# Reading a nanobody interface on a VWA7 N-terminal domain-containing protein

The starting design is a nanobody that sits across several helices and an adjoining loop of its target, a VWA7 N-terminal domain-containing protein from the Terrabacteria group.

Target sequence: MHAQYHTALIRKALEADFTETALGEVIAANLGQDALRYQLGNKPHFHCDNNKIAESLAYVEEEHAVIAAVAATIAAEADGAQMRAALGHLFHTVQDFYAHSNYVDLWLESQRGRPRPPAEEIDGLVPGLLGHPGLRTGTFVMWRDLIYYVPLLGKLARRIYVSPESHEAMNLDGPERGWKFWYAYAAAYQRTCAEYQRAVATVRTAGGEAALQAFWGQA

Starting nanobody: QVQLVESGGGLVQAGGSLRLSCAASGRTTSIFGMGWFRQAPGKERESVAAIRFVADRTHYADSVKGRFTISRDNSKNTVYLQMNSLKPEDTAVYYCAASRSLFSYDEPRYQYWGQGTQVTVSS

A model of the two together, with the target as the first chain:
Amino acid sequence: MHAQYHTALIRKALEADFTETALGEVIAANLGQDALRYQLGNKPHFHCDNNKIAESLAYVEEEHAVIAAVAATIAAEADGAQMRAALGHLFHTVQDFYAHSNYVDLWLESQRGRPRPPAEEIDGLVPGLLGHPGLRTGTFVMWRDLIYYVPLLGKLARRIYVSPESHEAMNLDGPERGWKFWYAYAAAYQRTCAEYQRAVATVRTAGGEAALQAFWGQA
Amino acid sequence: QVQLVESGGGLVQAGGSLRLSCAASGRTTSIFGMGWFRQAPGKERESVAAIRFVADRTHYADSVKGRFTISRDNSKNTVYLQMNSLKPEDTAVYYCAASRSLFSYDEPRYQYWGQGTQVTVSS
Repeated sequence: MHAQYHTALIRKALEADFTETALGEVIAANLGQDALRYQLGNKPHFHCDNNKIAESLAYVEEEHAVIAAVAATIAAEADGAQMRAALGHLFHTVQDFYAHSNYVDLWLESQRGRPRPPAEEIDGLVPGLLGHPGLRTGTFVMWRDLIYYVPLLGKLARRIYVSPESHEAMNLDGPERGWKFWYAYAAAYQRTCAEYQRAVATVRTAGGEAALQAFWGQA
Repeated sequence: QVQLVESGGGLVQAGGSLRLSCAASGRTTSIFGMGWFRQAPGKERESVAAIRFVADRTHYADSVKGRFTISRDNSKNTVYLQMNSLKPEDTAVYYCAASRSLFSYDEPRYQYWGQGTQVTVSS
């Protein structure tokens, strides 16, 4: 998902509670996971790529555990920044899940026999779809996917070879990919809200209102 | 997709109390806030109270602050409005509403609405 949409999802979910400085730290941590070195370093679970759904869920759980551990021992504003960085990291992974998987296709298939519902009607949190045996994410193979970014070779590769499960084939990173992007965006918002609600509950349970104020940058 | 059912309305004397309930059913995992609105005859519908499921943050209209309390029961997907020290001007149809967004107490942010329950406060 392109940086402007990650940013928009985060602002929409968090701006009522976080100071502008603290919100900026969540966004900066979130966008830092797009660094090319993470993709080339074979870290597809940061972006829910290469059918690494279980590893991506484990990574999300690890970041929630960081939030809990820091909240339990909160001592300074720097500890608030650590919780915000972990939040930004896990948001990137769950937002990219909807952009890089076939979840939207599975949901639209479940709506067969009626007119195509508008994007805002998508439910991004359906347990049967999140656990669906056909759920897939795009496969990033360095030489196959990177050739799409070489101007001439990328055009040729798209004509000759596009894997149905490749990152390029499943990519809903922006509205230029077509109308399904807005379904992925709406689903990603719902998931962002659910993970945020969980994170707030975690911070309050581990470190009370003082930790929650530090989390929001209001301490 | 989400159904809201209000209960607990009725007739009460001025100074009395009522407790409204709103039970949410269906796909409630996508609901991040709920609120109460009211509409008196000949008036626009107005926000009364709201609760954000993040940290259970509450908001009240100035006209009800200190008299009304909004709360929720997570285990039952139910929201309550405790109305104390009721006045004749509290007479209205009270609507429960639910939002798929973490923010705003404004009516356009609510996607799901109940059918309403009548509250009448006699003088």

Numbering is sequential along each chain, not by an antibody scheme. Every structure here, and every judgment that binding rises, falls or holds, is computed rather than measured.

All three binding loops (CDRs) take part. In CDR1, R27 forms a salt bridge with target D123, and F32 rests against target Q190, C193 and A194. In CDR2, R52 and R57 pair with target D17, V54 lies against target Y196, Q197 and V200, and A55 meets target W216. In CDR3, R100 hydrogen-bonds to the backbone of target E120, while S101 and the L102 backbone bond to target Y189. L102 also touches target A13 and C193, and F103 touches target A16.

Each mutant is compared with its parent, the best design so far. Swaps are always in the nanobody.

## R100K and R109D

With these CDR3 swaps, predicted affinity improves over the parent. K100 keeps the positive charge and the bond to the backbone of target E120, while position 109 has no lasting contact before or after. Lysine's compact tip may suit this loop's carbonyls, but neither swap can take sole credit. Both carry forward.

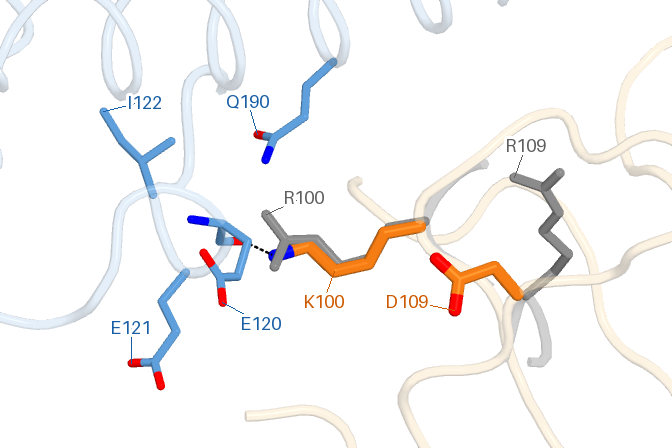
R100K and R109D, with old side chains gray, new ones orange, and target E120, E121, I122 and Q190 blue. Only one of the repeated predictions is pictured each time, with dashes for its possible hydrogen bonds; a bond that most other predictions lack is treated as absent in the text.

## F103S and S104V

The outcome of this CDR3 pair is a predicted gain in binding. In the current parent, F103 no longer holds a steady target contact, and neither do S104 or the replacements, so the contacts leave the gain unexplained. Both swaps are kept.

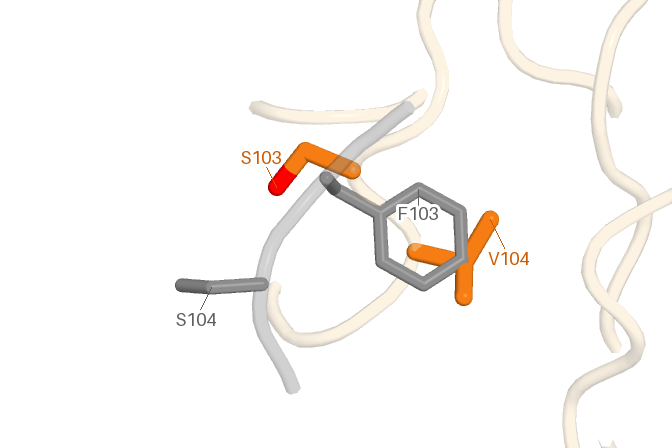
F103S and S104V, with no target residue near enough to draw.

## S101G and P108S

These CDR3 swaps are expected to make the mutant a better binder than its parent. S101 lies against target Y189, whereas G101 only grazes Y189 and C193. Position 108 stays out of contact.

Elsewhere, F32 trades target Q190 for L125 and Q197, and R52 gains a bond to the backbone of target A13. Glycine's small size and flexibility may let the nanobody settle differently, though removing proline could also contribute. This mutant becomes the parent.

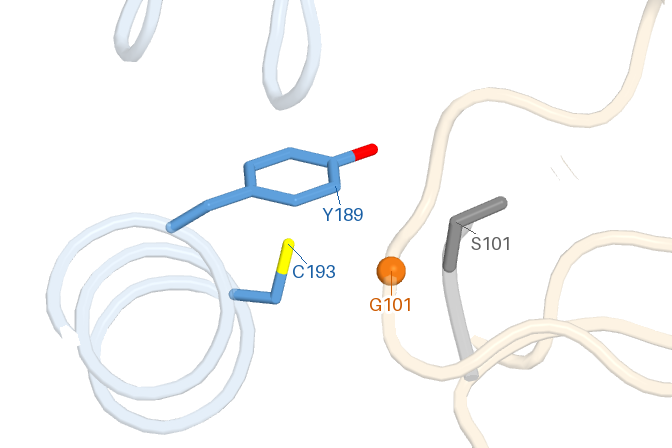
S101G beside target Y189 and C193.

## K100R and S103F

With these two CDR3 reversions, predicted affinity falls below the parent's. By now K100 bonds to the backbone of target E120, E121 and I122 and leans on Q190. Arginine loses the E120 bond while adding contact with target D123.

S103 now touches target K12 and bonds through its backbone to target Y189. Phenylalanine keeps these and reaches target E15, so extra contact need not mean a better design. The parent stays.

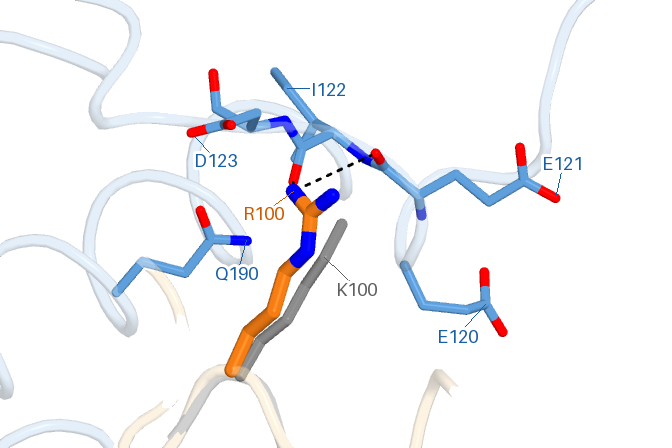
K100R among target E120, E121, I122, D123 and Q190.

## R52K and V54A

The result of these CDR2 swaps is a large predicted loss of binding. K52 preserves the salt bridge to target D17 but gives up arginine's bond to the A13 backbone and its contact with A16. A54 still reaches target Y196, but no longer Q197 or V200. Trimming valine plausibly leaves that helix face poorly covered, although the two effects are not separated. Neither swap is kept.

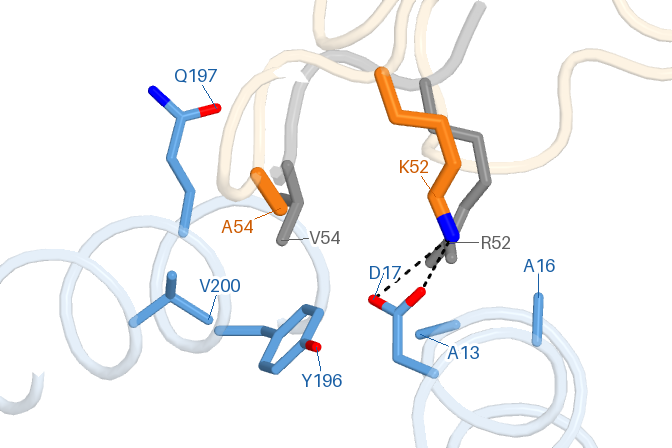
R52K and V54A with target A13, A16, D17, Y196, Q197 and V200.

## R27K and G101F

In modelled binding, this mutant is far inferior to the parent. In CDR1, K27 still pairs with target D123 but loses a bond to the L125 backbone. In CDR3, F101 presses against target Y189 and Q190, where glycine made little contact.

Meanwhile R52, F53 and K100 lose their links to target A16, Q197 and Q190, respectively. That spread suggests the ring wedges the nanobody out of position. The parent is unchanged.

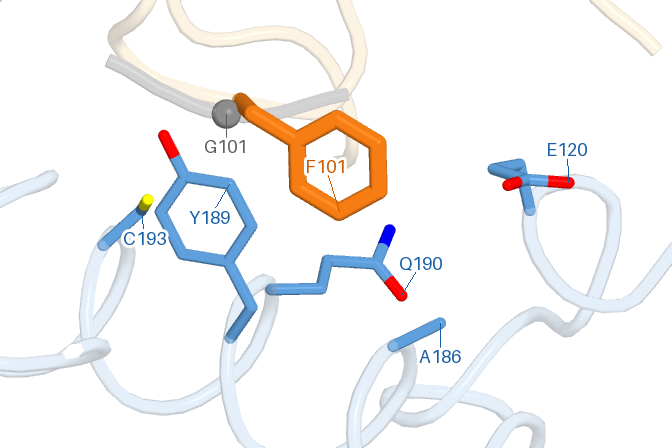
G101F with target E120, A186, Y189, Q190 and C193.

## R52Y and R57Y

Predicted affinity drops sharply with these CDR2 swaps. Both parental arginines form salt bridges with target D17, which neutral tyrosines cannot do. The mutant cannot be placed reliably on the target, so lost charge and awkward ring shape are only possible explanations. Both swaps are dropped.

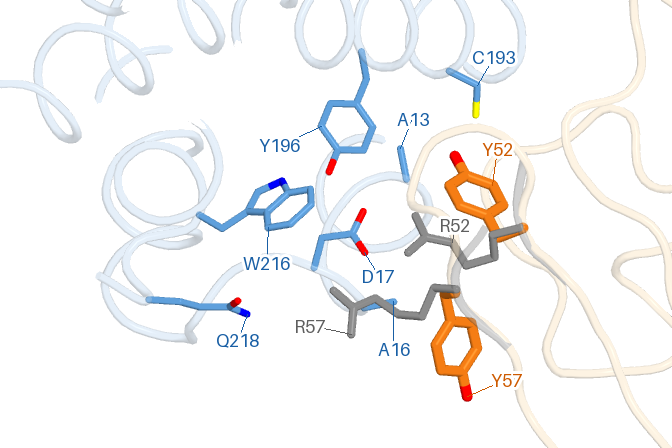
R52Y and R57Y laid onto the parent's pose, with target residues including A13, A16, D17 and W216.

## R52S and Y105I

The computed outcome here is no real change in binding. S52 gives up arginine's contacts with target A13, A16 and D17, and I105 in CDR3 loses a faint touch on A16. F53 also loses its backbone bond to target Q197, while R27 gains packing against target D123.

R52 thus looks more dispensable than its contacts imply, which casts suspicion on V54A in the earlier pair. The parent remains.

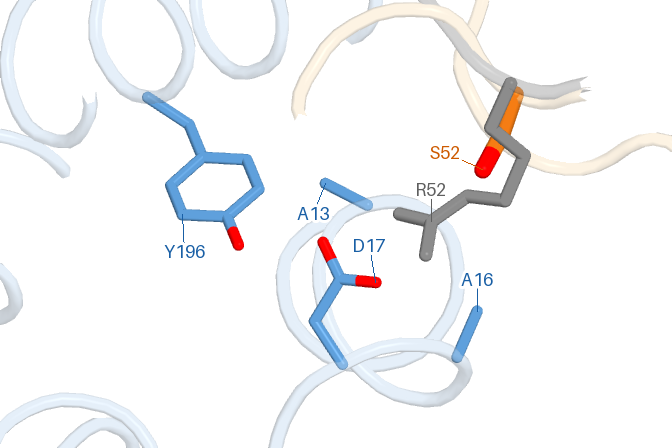
R52S near target A13, A16, D17 and Y196.

## D106S and Q111N

In predicted binding, these CDR3 swaps make the mutant superior to the parent. Position 106 has no stable target contact either way, and the shorter N111 only brushes target E120, which Q111 rests against. Removing a negative charge might help near an acidic target loop, but the contacts offer no clear explanation. Both carry forward.

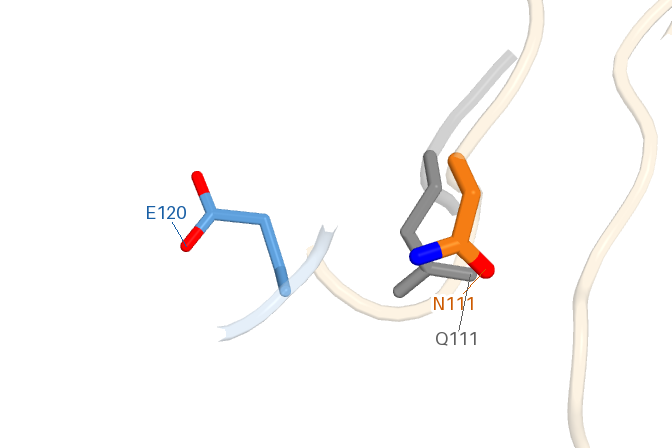
Q111N beside target E120.

## R57Y and G101L

Computed affinity is greatly diminished versus the parent. Y57 removes the charge that pairs with target D17, and L101 adds bulk where glycine skims target Y189 and C193. No trustworthy pose emerges, but crowding at 101 would fit the G101F mutant too. Neither swap is retained.

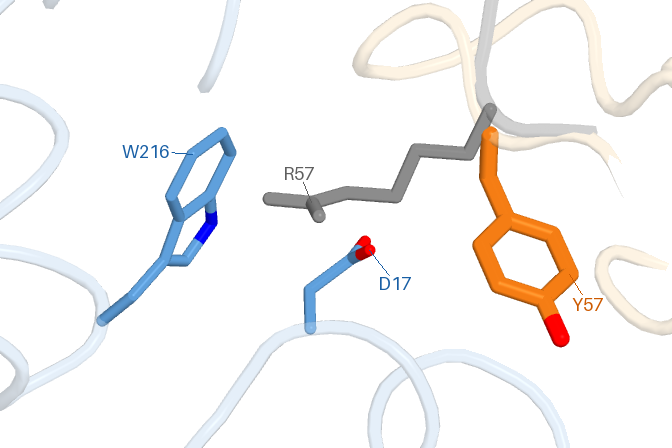
R57Y laid onto the parent's pose, with target D17 and W216.

## R27E and R57S

The predicted result is essentially unchanged binding. E27 replaces the salt bridge to target D123 with a nearby like charge, and S57 hardly reaches target D17, arginine's former partner.

The contacts do not explain this tolerance. Salt bridges can contribute little once the cost of shedding water is paid, which may apply here. The parent is kept.

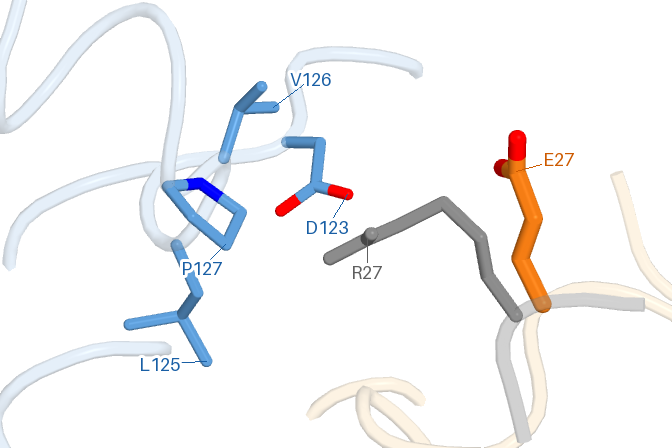
R27E with target D123, L125, V126 and P127.

## R57D and G101S

This pair is expected to leave the mutant binding far more weakly than the parent. Its pose is uncertain, but aspartate could repel target D17, which R57 attracts, and serine restores a side chain beside target Y189. Since the R57S mutant holds up, losing the salt bridge alone seems an insufficient reason. Both swaps are discarded.

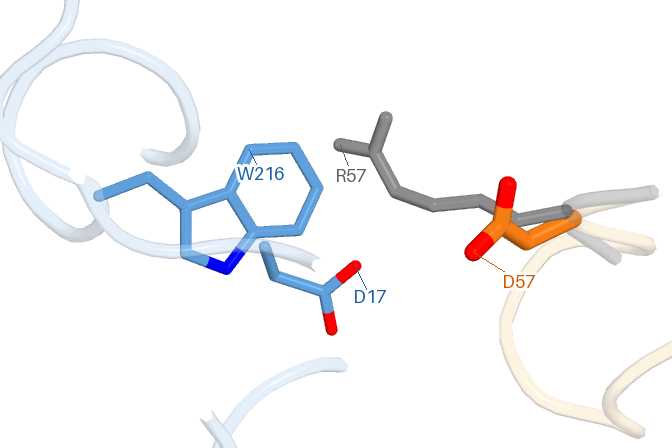
R57D laid onto the parent's pose, near target D17 and W216.

## F32W and L102I

Predicted affinity falls steeply with these CDR1 and CDR3 swaps. In the parent, F32 covers target L125, C193, A194 and Q197, while L102 fits against target A13, C193 and Y196.

The mutant has no dependable pose. Both replacements remain hydrophobic, so shape is the likely issue: tryptophan is larger, and isoleucine branches nearer the backbone. Either could be responsible, and neither is kept.

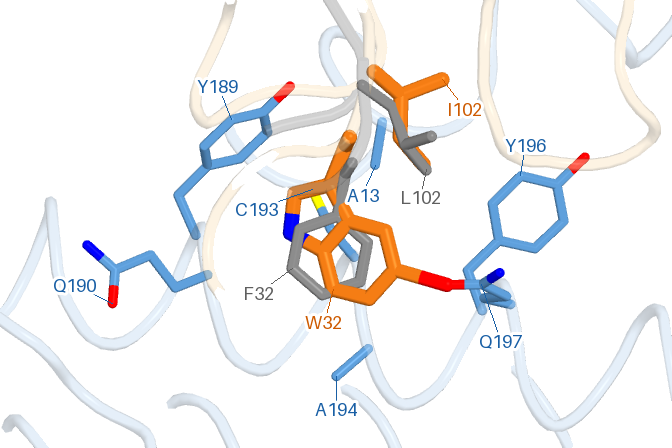
F32W and L102I with target A13, Y189, Q190, C193, A194, Y196 and Q197.

## K100V and S103W

The outcome of these CDR3 swaps is a large loss in modelled binding. Valine cannot donate lysine's hydrogen bonds to the backbone of target E120, E121 and I122, and it only grazes target Y189 and Q190. W103 touches target K12 and E15 and bonds to the K12 backbone, but the bond to Y189 disappears.

F32 also shifts from target Q197 to Q190, and R52 loses target A13 and A16, suggesting a wider disturbance. The parent stands.

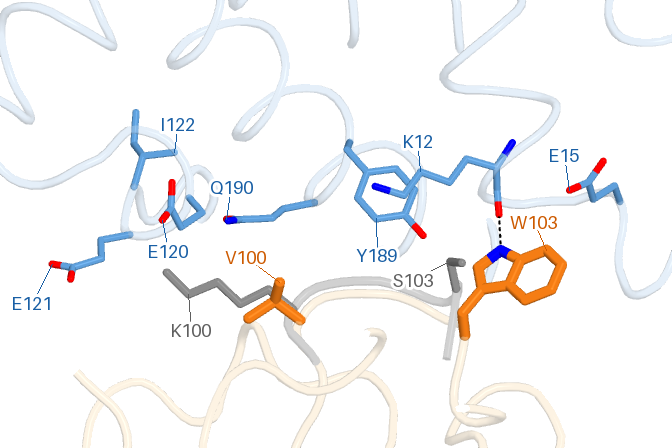
K100V and S103W with target K12, E15, E120, E121, I122, Y189 and Q190.

## The resulting design

The best design is the D106S and Q111N mutant, which also inherits R100K, S101G, F103S, S104V, P108S and R109D. All these swaps lie in CDR3. It is predicted to bind far better than the start, with a confidently modelled interface.

Final sequence: QVQLVESGGGLVQAGGSLRLSCAASGRTTSIFGMGWFRQAPGKERESVAAIRFVADRTHYADSVKGRFTISRDNSKNTVYLQMNSLKPEDTAVYYCAASKGLSVYSESDYNYWGQGTQVTVSS

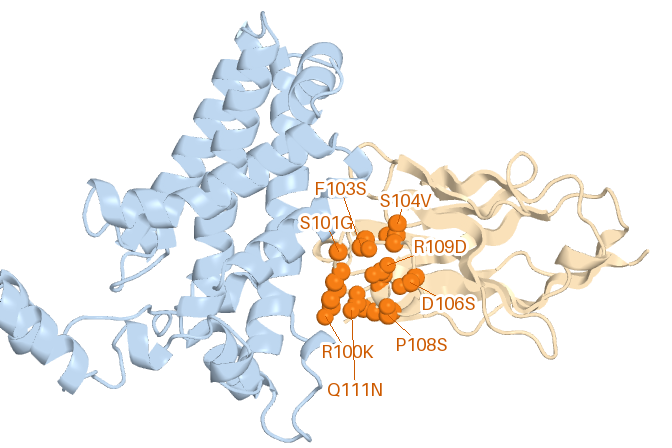
The final complex, with the target pale blue, the nanobody pale orange, and side chains that differ from the start as orange spheres.

## What this target wants

The predictions favor closely fitted hydrophobic side chains, nanobody F32, V54 and L102, along the target helix bearing C193, Y196 and Q197, with A55 against target W216. They also favor lysine at 100, donating hydrogen bonds to the target backbone from E120 to I122, and small residues nearby: glycine at 101 and serine at 103.

The nanobody's salt bridges from 27, 52 and 57 appear negotiable, although every tolerated mutant keeps an arginine facing target D17. The predictions argue against tyrosine at 52 or 57, aspartate at 57, bulk at 101 or 103, replacing K100, shrinking V54, and reshaping F32 and L102 together. Because every swap comes paired with another, these single-position preferences remain inferences.